The starting design is a 118-residue nanobody directed at the transcriptional regulator BlaI from Microbacteriaceae. All structures and binding effects described here are predictions, and none has been measured.

Target sequence: MTPSRNRGELEAAIMDILWASETGLTAKDVQARFSENIPAITTLITVLDRMCAKGQVSKSASGGRSFVFSATSNKVDHVTGLMKNALLSADDHMAALLHFAGTLSEDDRAFLRKAIDNS

Starting nanobody: QVQLVESGGGLVQAGGSLRLSCVVSGSISRILGMGWYRQAPGKQRELVAAITDIGNIYYVDSVKGRFTISKDNAKKTVYLQMNSLKPEDTADYFCNLLLDDDDYRDVWGQGTQVTVSS

Backbone model:
């Protein structure tokens, strides 16, 4: 028996697979992209349905009989949401922003400065 | 600790019907999803039908319209009603379920043989 992933790891792996695809994927397509600890199709269908209910994934009918699944937002938008939630949880938003900016690469800091100046 | 016991298999003539049952026993977490798989000799195991805890149902194309998956939460049982059986449906049929625990644990049954004669 091979140990399964925890919930967060499986859901993250599914999201990475969906973000890497330019088209929606069936549960079978998603399964095919796992190289180890391959989840059962029943597991993937169940987890994808739950991710749909949470708004992370959308489900649509393809021209056939199988549903296809897509991420509801791109990876950039998803990461942006996480960053906003982390900032909103901070008691001192200015200190959090200053420390975060200090961790950025010089290139990223330069891009951020330009983006702020142009908004 | 958790066991799945399939029953209802057997020999049937083409065009006939069978109803498979899968009974879950033991102390279990909440069941998130249930499925039936089949495996013919020399073939890979394939999903036949699945039903999720939010009520969505999935079928492989070759059985759609002929097979019906259902569940009885009170009896902790999943069923597969198989109508209009064809020789191509001959296989071992396995029940699978996904438990709601920290690792999304899968449980498998030992299978029940279905043989459809022409």
């Amino acid at each position: 028996m091979t140990p399964s992933r925890n919930r967060g790891e499986l859901e993250a792996a599914i999201m990475d697979i969906l973000w890497a695809s330019e088209t929606g994927l069936t549960a079978k397509d998603v399964q095919a992209r796992f190289s180890e600890n391959i989840p059962a199709i029943t597991t993937l269908i169940t987890v994808l349905d739950r991710m749909c209910a949470k708004g992370q994934v959308s489900k649509s009918a393809s021209g056939g009989r199988s549903f296809v699944f897509s991420a509801t937002s791109n990876k950039v938008d998803h990461v942006t949401g996480l960053m906003k939630n982390a900032l909103l949880s901070a008691d001192d938003h200015m200190a959090a922003l200053l420390h975060f900016a200090g961790t950025l690469s010089e290139d990223d800091r330069a891009f951020l400065r330009k983006a702020i100046d142009n908004s | 600790q958790v066991q799945l016991v399939e029953s209802g298999g057997g020999l049937v003539q083409a065009g006939g019907s069978l109803r498979l049952s899968c009974v879950v026993s033991g102390s279990i977490s909440r069941i998130l999803g249930m499925g039936w798989y089949r495996q013919a000799p020399g073939k890979q195991r394939e999903l036949v039908a699945a039903i999720t805890d939010i009520g969505n149902i999935y079928y492989v194309d070759s059985v759609k319209g002929r097979f019906t998956i259902s569940k009885d939460n009170a009896k902790k049982t999943v069923y597969l009603q198989m109508n209009s059986l064809k020789p191509e449906d001959t296989a071992d049929y396995f029940c699978n379920l996904l438990l709601d625990d920290d690792d999304y644990r899968d449980v498998w049954g030992q299978g029940t043989q279905v043989t459809v004669s022409s």

Residues are numbered sequentially along each chain, without an antibody numbering scheme. The nanobody sits along the target helix containing Ile41 to Arg50. Its framework residues Tyr37 and Leu47 meet one end, while Thr52, Asn56 and Tyr58 of CDR2 hydrogen-bond to target Asp49 near the other. In CDR3, Leu98 rests on the helix, and residues 100 to 104 reach the target's N-terminal region around Arg7. Every mutation is made in the nanobody, on the best design so far, called the working design.

## Step 1: position 103

Asp103, whose backbone hydrogen-bonds to target Ser4, changes to Tyr. Against the working design, this likely ties on binding, so Asp stays. The ring lies against target Arg5 and Asn6, perhaps trading one modest contact for another.

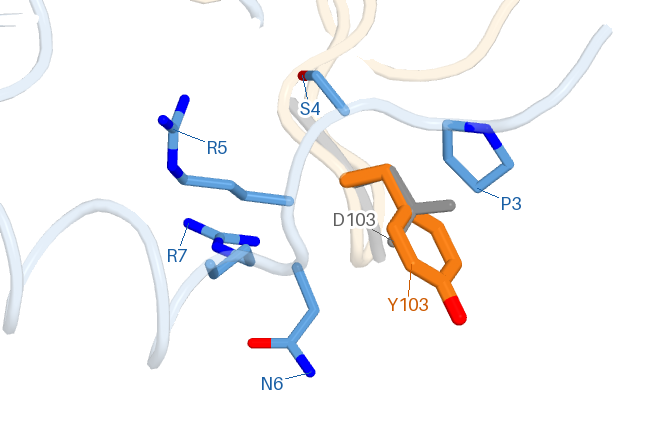
Asp103 to Tyr beside target Pro3 to Arg7, with the old side chain gray, the new one orange and target residues blue. The close-ups each come from a single predicted structure, whose polar contacts are dashed; the text goes by what most predictions agree on, which may be fewer bonds.

## Step 2: positions 32 and 52

Leu32 to Met alters a contact with target Arg50, and Thr52 to Pro replaces a hydrogen-bond partner of target Asp49. Calculations indicate that the pair disfavors complex formation, and it is dropped. No reliable placement of the nanobody emerges. Proline lacks the hydroxyl and constrains the backbone, but either mutation could be responsible.

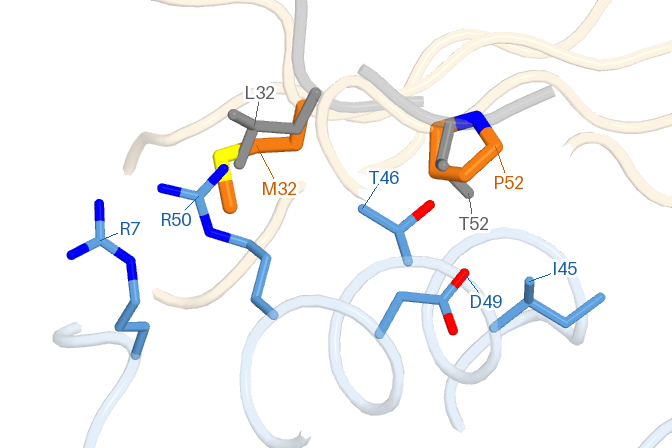
Thr52 to Pro and Leu32 to Met near target Thr46, Asp49 and Arg50.

## Step 3: positions 32, 58 and 100

This step combines Leu32 to Tyr, Tyr58 to Lys and Asp100 to Gly. Leu32 touches target Arg50, Tyr58 meets target Ile45, Asp49 and Phe67, and Asp100 forms a salt bridge with target Arg7. The predicted result is a loss of binding relative to the working design, which is retained. The bound arrangement is uncertain. Giving up both a ring and a charge pair could be costly, though the effects cannot be separated.

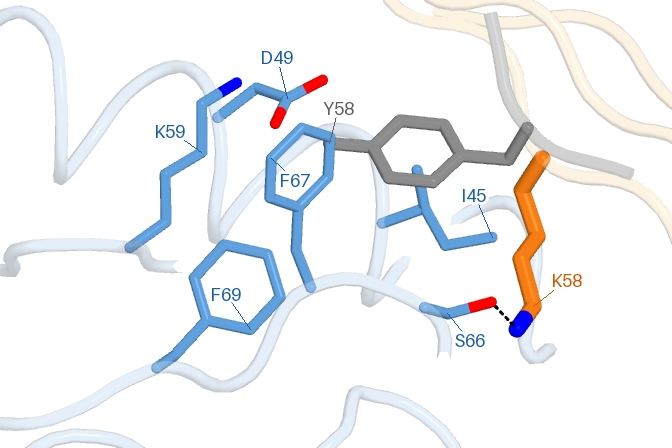
Tyr58 to Lys among target Ile45, Asp49, Lys59 and Phe67.

## Step 4: position 98

Leu98, resting on target Thr43 and Thr46, changes to Ile. Judged against the working design, this confers improved predicted binding, and it is kept. Ile also reaches target Thr42, suggesting that branching nearer the backbone fits this threonine patch better. The loop's contacts shift too: Asp103 picks up target Arg5 and Leu10, Asp102 and Tyr104 lose contacts with target Arg7, and Asp106 loses its bond to target Thr43.

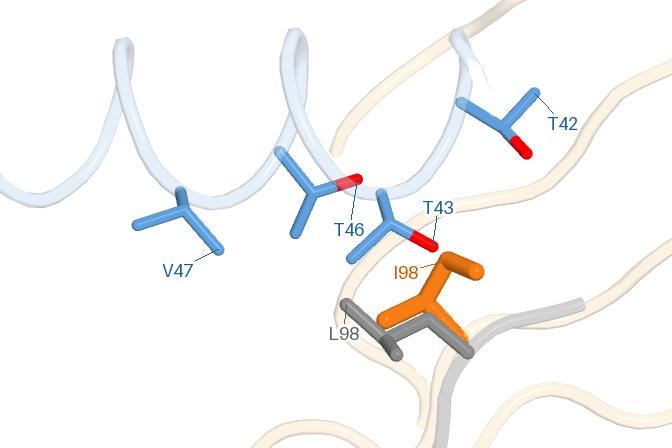
Leu98 to Ile against target Thr42, Thr43, Thr46 and Val47.

## Step 5: positions 56, 57 and 98

Asn56 to Ser and Ile57 to Thr accompany Ile98 to Leu. Asn56 bonds to and lies against target Asp49, Ile57 has no lasting contact, and Ile98 covers the threonine patch. The computed effect on binding is unfavorable, and the set is discarded. Ser56 keeps only the hydrogen bond, Thr57 grazes target Phe67, and the contact changes of step 4 reverse. The return to Leu probably explains at least part of the loss.

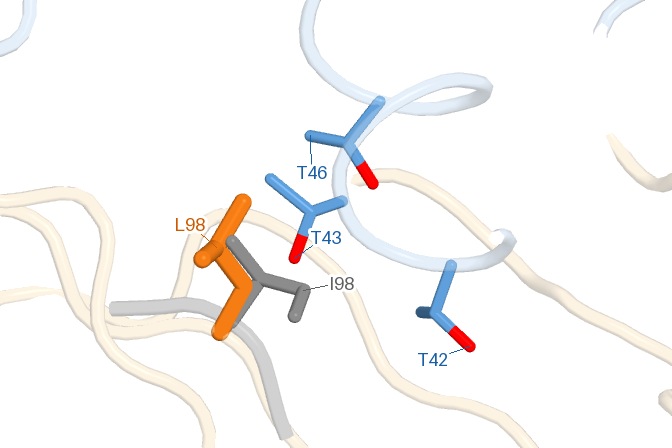
Ile98 to Leu beside target Thr42, Thr43 and Thr46.

## Step 6: position 101

Asp101, which only brushes target Arg7, changes to Gly. The variant likely ties with the working design on binding and is not adopted. Gly is just as peripheral, and contacts elsewhere are both gained and lost, so this side chain seems to matter little.

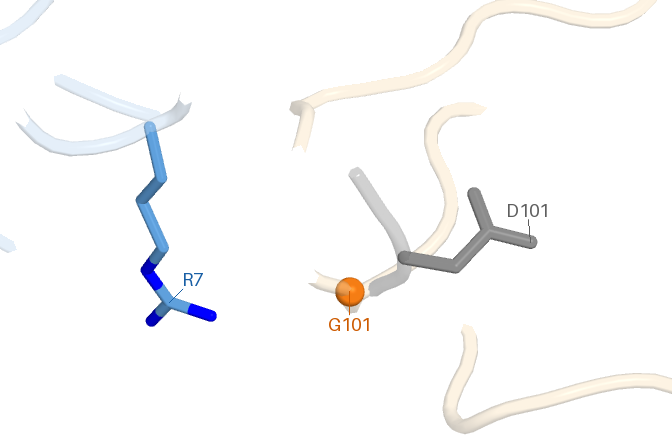
Asp101 to Gly next to target Arg7.

## Step 7: position 33

Gly33, in faint contact with target Thr46, changes to Arg. Calculations indicate that this strongly disfavors complex formation, so Gly stays. The nanobody finds no dependable position, possibly because a long, charged side chain cannot fit so near the helix.

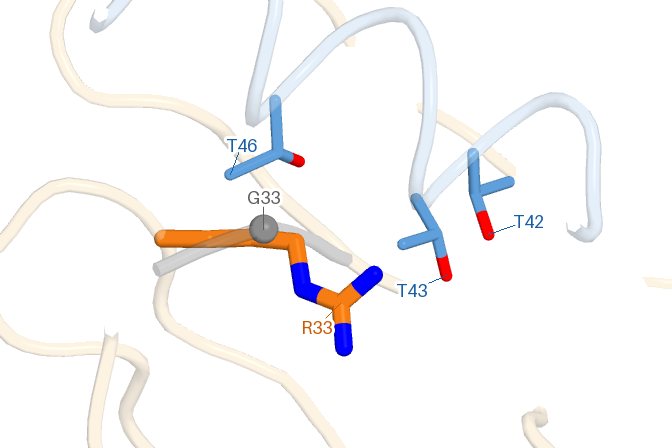
Gly33 to Arg near target Thr42, Thr43 and Thr46.

## Step 8: position 103

Asp103 to Tyr is tried with Ile98 in place. Here Asp103 touches target Arg5 and Asn6, pairs with the Arg5 charge, and bonds to the target backbone at Gly8 and Leu10. The result is a gain in predicted binding, and Tyr103 joins the working design. The ring again lies on target Arg5 and Asn6, while Asp102 and Tyr104 recover their contacts with target Arg7. That recovery may explain the difference from step 1, when those contacts were already present.

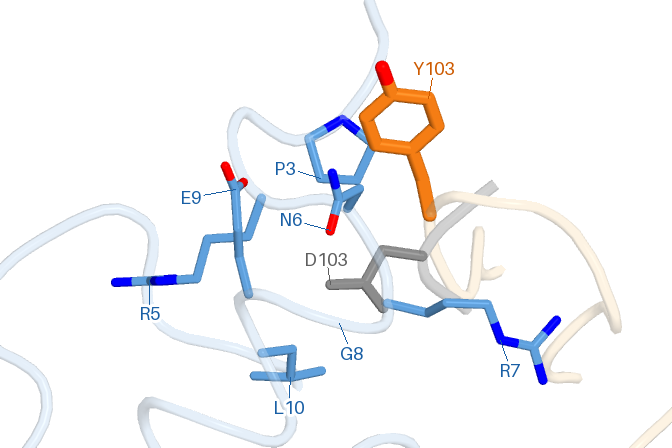
Asp103 to Tyr alongside target Arg5 to Leu10.

## Step 9: positions 98 and 102

Ile98 to Glu changes the residue on the threonine patch, and Asp102 to Glu changes one that bonds backbone to backbone with target Arg7. The pair confers greatly diminished predicted binding and is rejected. Glu102 keeps that bond and touches target Asn6. Glu98 hydrogen-bonds to target Thr42 and Thr43 but leaves Thr46. Burying its charge may cost more than the new bonds repay, although it is not tested alone.

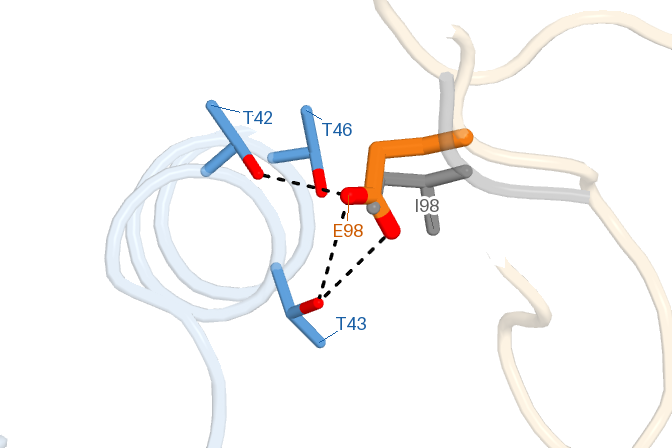
Ile98 to Glu facing target Thr42, Thr43 and Thr46.

## Step 10: position 52

Thr52, which touches and hydrogen-bonds to target Asp49, changes to Lys. The modelled effect on binding is highly unfavorable, and Thr remains. No trustworthy complex is obtained. Despite the complementary charge, Lys may be too long for a site that suits a short hydrogen-bond donor.

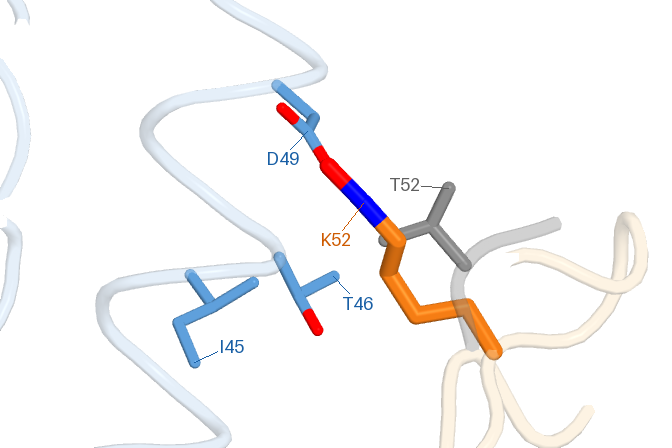
Thr52 to Lys near target Ile45, Thr46 and Asp49.

## Step 11: positions 103 and 104

Tyr103 to Asp is paired with Tyr104 to Asp. The first ring lies on target Arg5 and Asn6, and the second contacts target Arg7, Leu10 and Val47 and bonds to Glu11. Against the working design, the pair likely loses heavily on binding, and both tyrosines stay. The new contacts cannot be assigned with confidence, but small carboxylates are probably poor substitutes for broad aromatic surfaces.

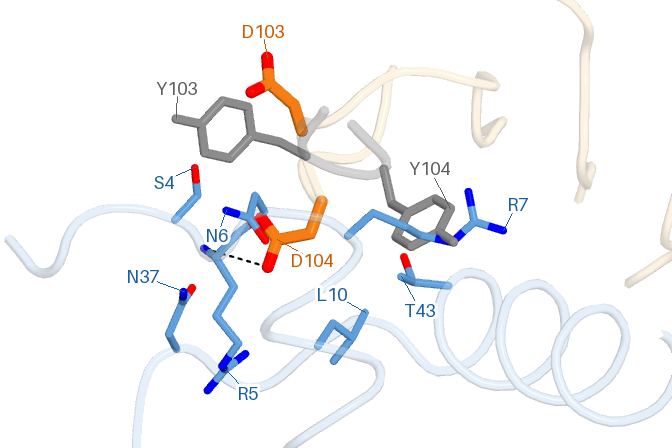
Tyr103 to Asp and Tyr104 to Asp around target Arg5, Asn6, Arg7 and Leu10.

## Step 12: positions 54, 101 and 106

The mutations are Ile54 to Leu, Asp101 to Gly and Asp106 to Glu. Ile54 touches target Asp49, the Asp101 backbone bonds to target Arg7, and Asp106 skims target Ala40 and Thr43. Calculations indicate that the set favors complex formation, and all three carry forward. Leu54 adds target Arg50, and Gly101 keeps the backbone bond. Glu106 hydrogen-bonds to target Thr43 and the Ala40 backbone. Better reach at 54 and 106 is a plausible reason, though neither is isolated.

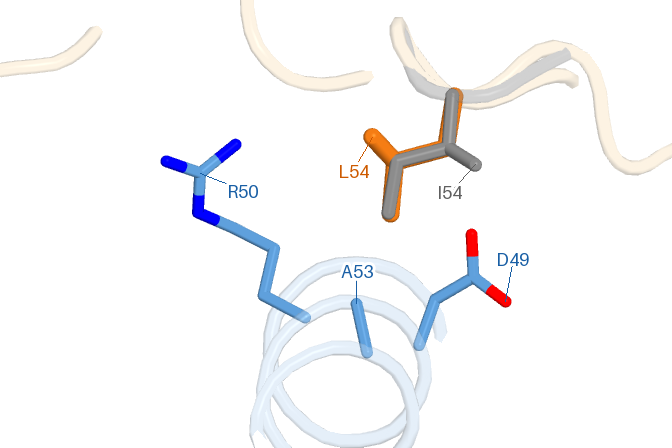
Ile54 to Leu beside target Asp49, Arg50 and Ala53.

## Step 13: positions 33 and 105

Gly33 to Thr comes with Arg105 to Thr. Gly33 scarcely meets target Thr46, and Arg105 has no stable target partner. The result is a gain in computed binding, and both enter the working design. Thr33 sits against target Thr42 and hydrogen-bonds to Thr46, while nanobody Leu32 shifts from target Arg50 to Thr46. A small polar residue may fill a space too tight for the Arg of step 7. Thr105 makes no steady contact, but could contribute indirectly.

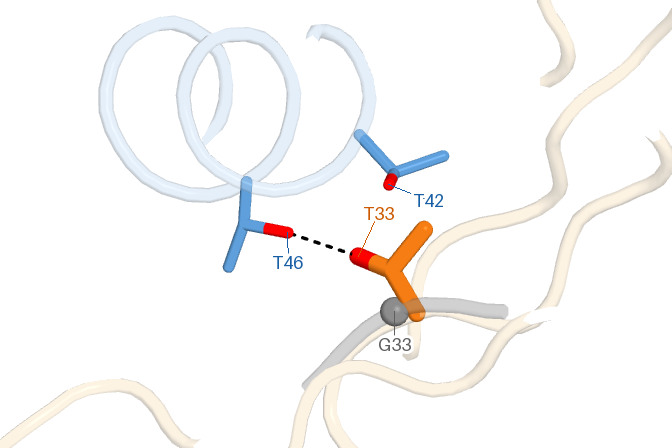
Gly33 to Thr with target Thr42 and Thr46.

## Step 14: positions 58 and 100

Tyr58 to Asn is combined with Asp100 to Leu. Tyr58 now lies against target Ile45, Asp49 and Phe67 and bonds to Asp49 and Lys59, while Asp100 pairs with target Arg7. Judged against the working design, the variant has sharply diminished predicted binding and is dropped. Asn58 retains only target Ile45, and Leu100 touches target Arg7 without a salt bridge. The bridge from nanobody Asp53 to target Arg50 also disappears. Lost ring packing and lost charge pairing may both matter.

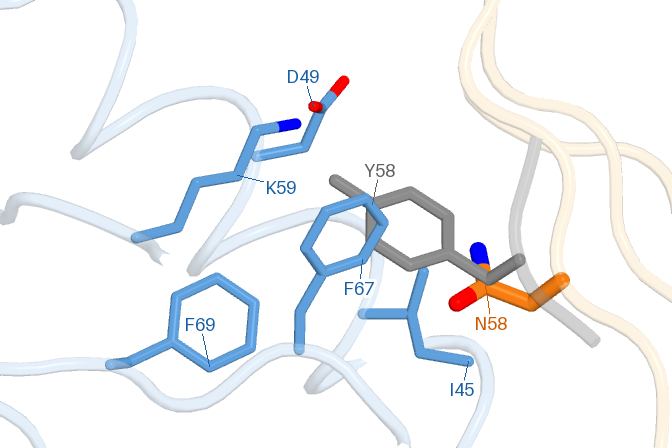
Tyr58 to Asn among target Ile45, Asp49, Lys59 and Phe67.

## Step 15: positions 50 and 56

Ala50 to Tyr changes a residue in light contact with target Thr42 and Ile45, and Asn56 to Ile replaces a hydrogen-bond donor to target Asp49. The expected effect on binding is very unfavorable, and neither is kept. Tyr50 rests on target Ile45, and Ile56 touches target Asp49 without bonding. Nanobody Thr52 and Tyr37 also lose bonds, to target Asp49 and Ile41 respectively. Crowding and a poorly satisfied carboxylate are both possible causes.

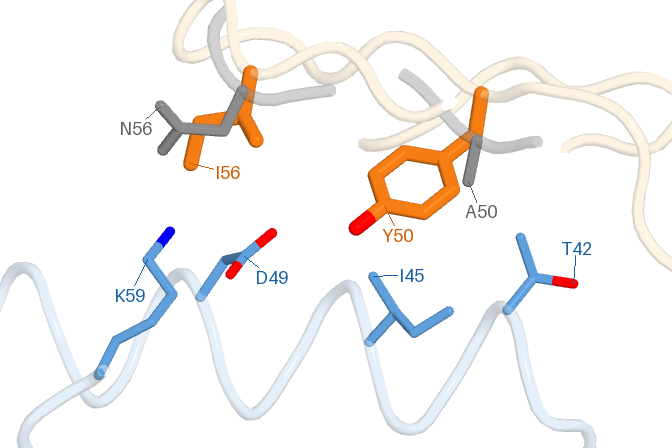
Asn56 to Ile and Ala50 to Tyr near target Thr42, Ile45, Asp49 and Lys59.

## Step 16: position 104

Tyr104 changes to Gly. The ring currently bonds to target Arg7 and spans target Arg7, Leu10, Thr43, Thr46 and Val47. Against the working design, this likely loses on binding by a wide margin, so Tyr stays. Gly104 holds no steady contact. Nanobody Tyr103 takes over target Arg7, Thr46 and Val47, but one ring apparently cannot do the work of two.

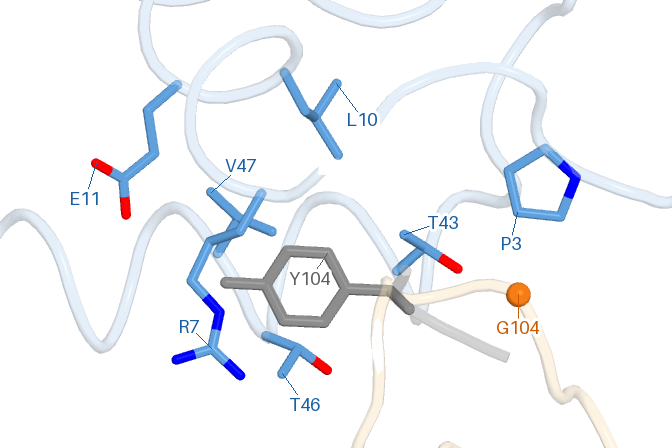
Tyr104 to Gly amid target Arg7, Leu10, Thr43, Thr46 and Val47.

## The final design

The best design is the one from step 13, and it is predicted to bind far better than the start. It carries Gly33 to Thr, Ile54 to Leu, Leu98 to Ile, Asp101 to Gly, Asp103 to Tyr, Arg105 to Thr and Asp106 to Glu, and its interface is modelled with confidence.

Final nanobody: QVQLVESGGGLVQAGGSLRLSCVVSGSISRILTMGWYRQAPGKQRELVAAITDLGNIYYVDSVKGRFTISKDNAKKTVYLQMNSLKPEDTADYFCNLILDGDYYTEVWGQGTQVTVSS

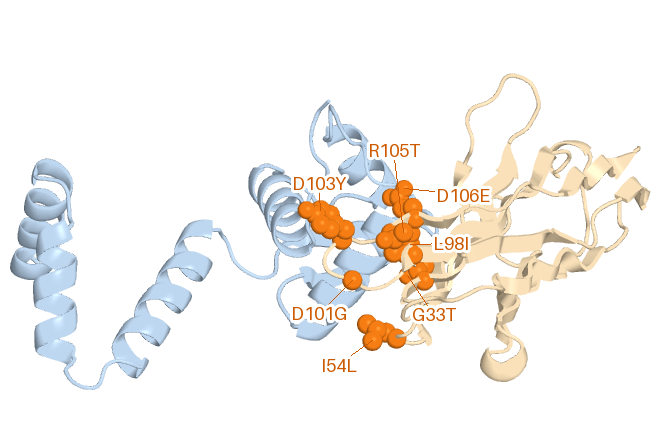
The final complex, with the target pale blue, the nanobody pale orange and side chains that differ from the start as orange spheres.

## What this target wants

Over target Thr42, Thr43 and Thr46, the predictions favor compact, uncharged, branched side chains: Ile at nanobody position 98 and probably Thr at 33. Around target Asp49, they favor keeping the donors Thr52, Asn56 and Tyr58, with the Tyr58 ring covering target Ile45 and Phe67.

At the target's N-terminal region, they favor two aromatic residues. Tyr104 links that region to the central helix of the site, and Tyr103 helps once Ile98 is present. The favored design also keeps salt bridges from Asp100 and Asp53 to target Arg7 and Arg50, and extends its edge contacts through Leu54 and Glu106, which are supported only as part of a set.

The predictions argue most directly against long, positive side chains at nanobody positions 33 and 52, and against removing the ring at 104. Combined mutations also suggest avoiding a charge at 98, bulk at 50, a nonpolar residue at 56, and loss of the ring at 58 or the acid at 100.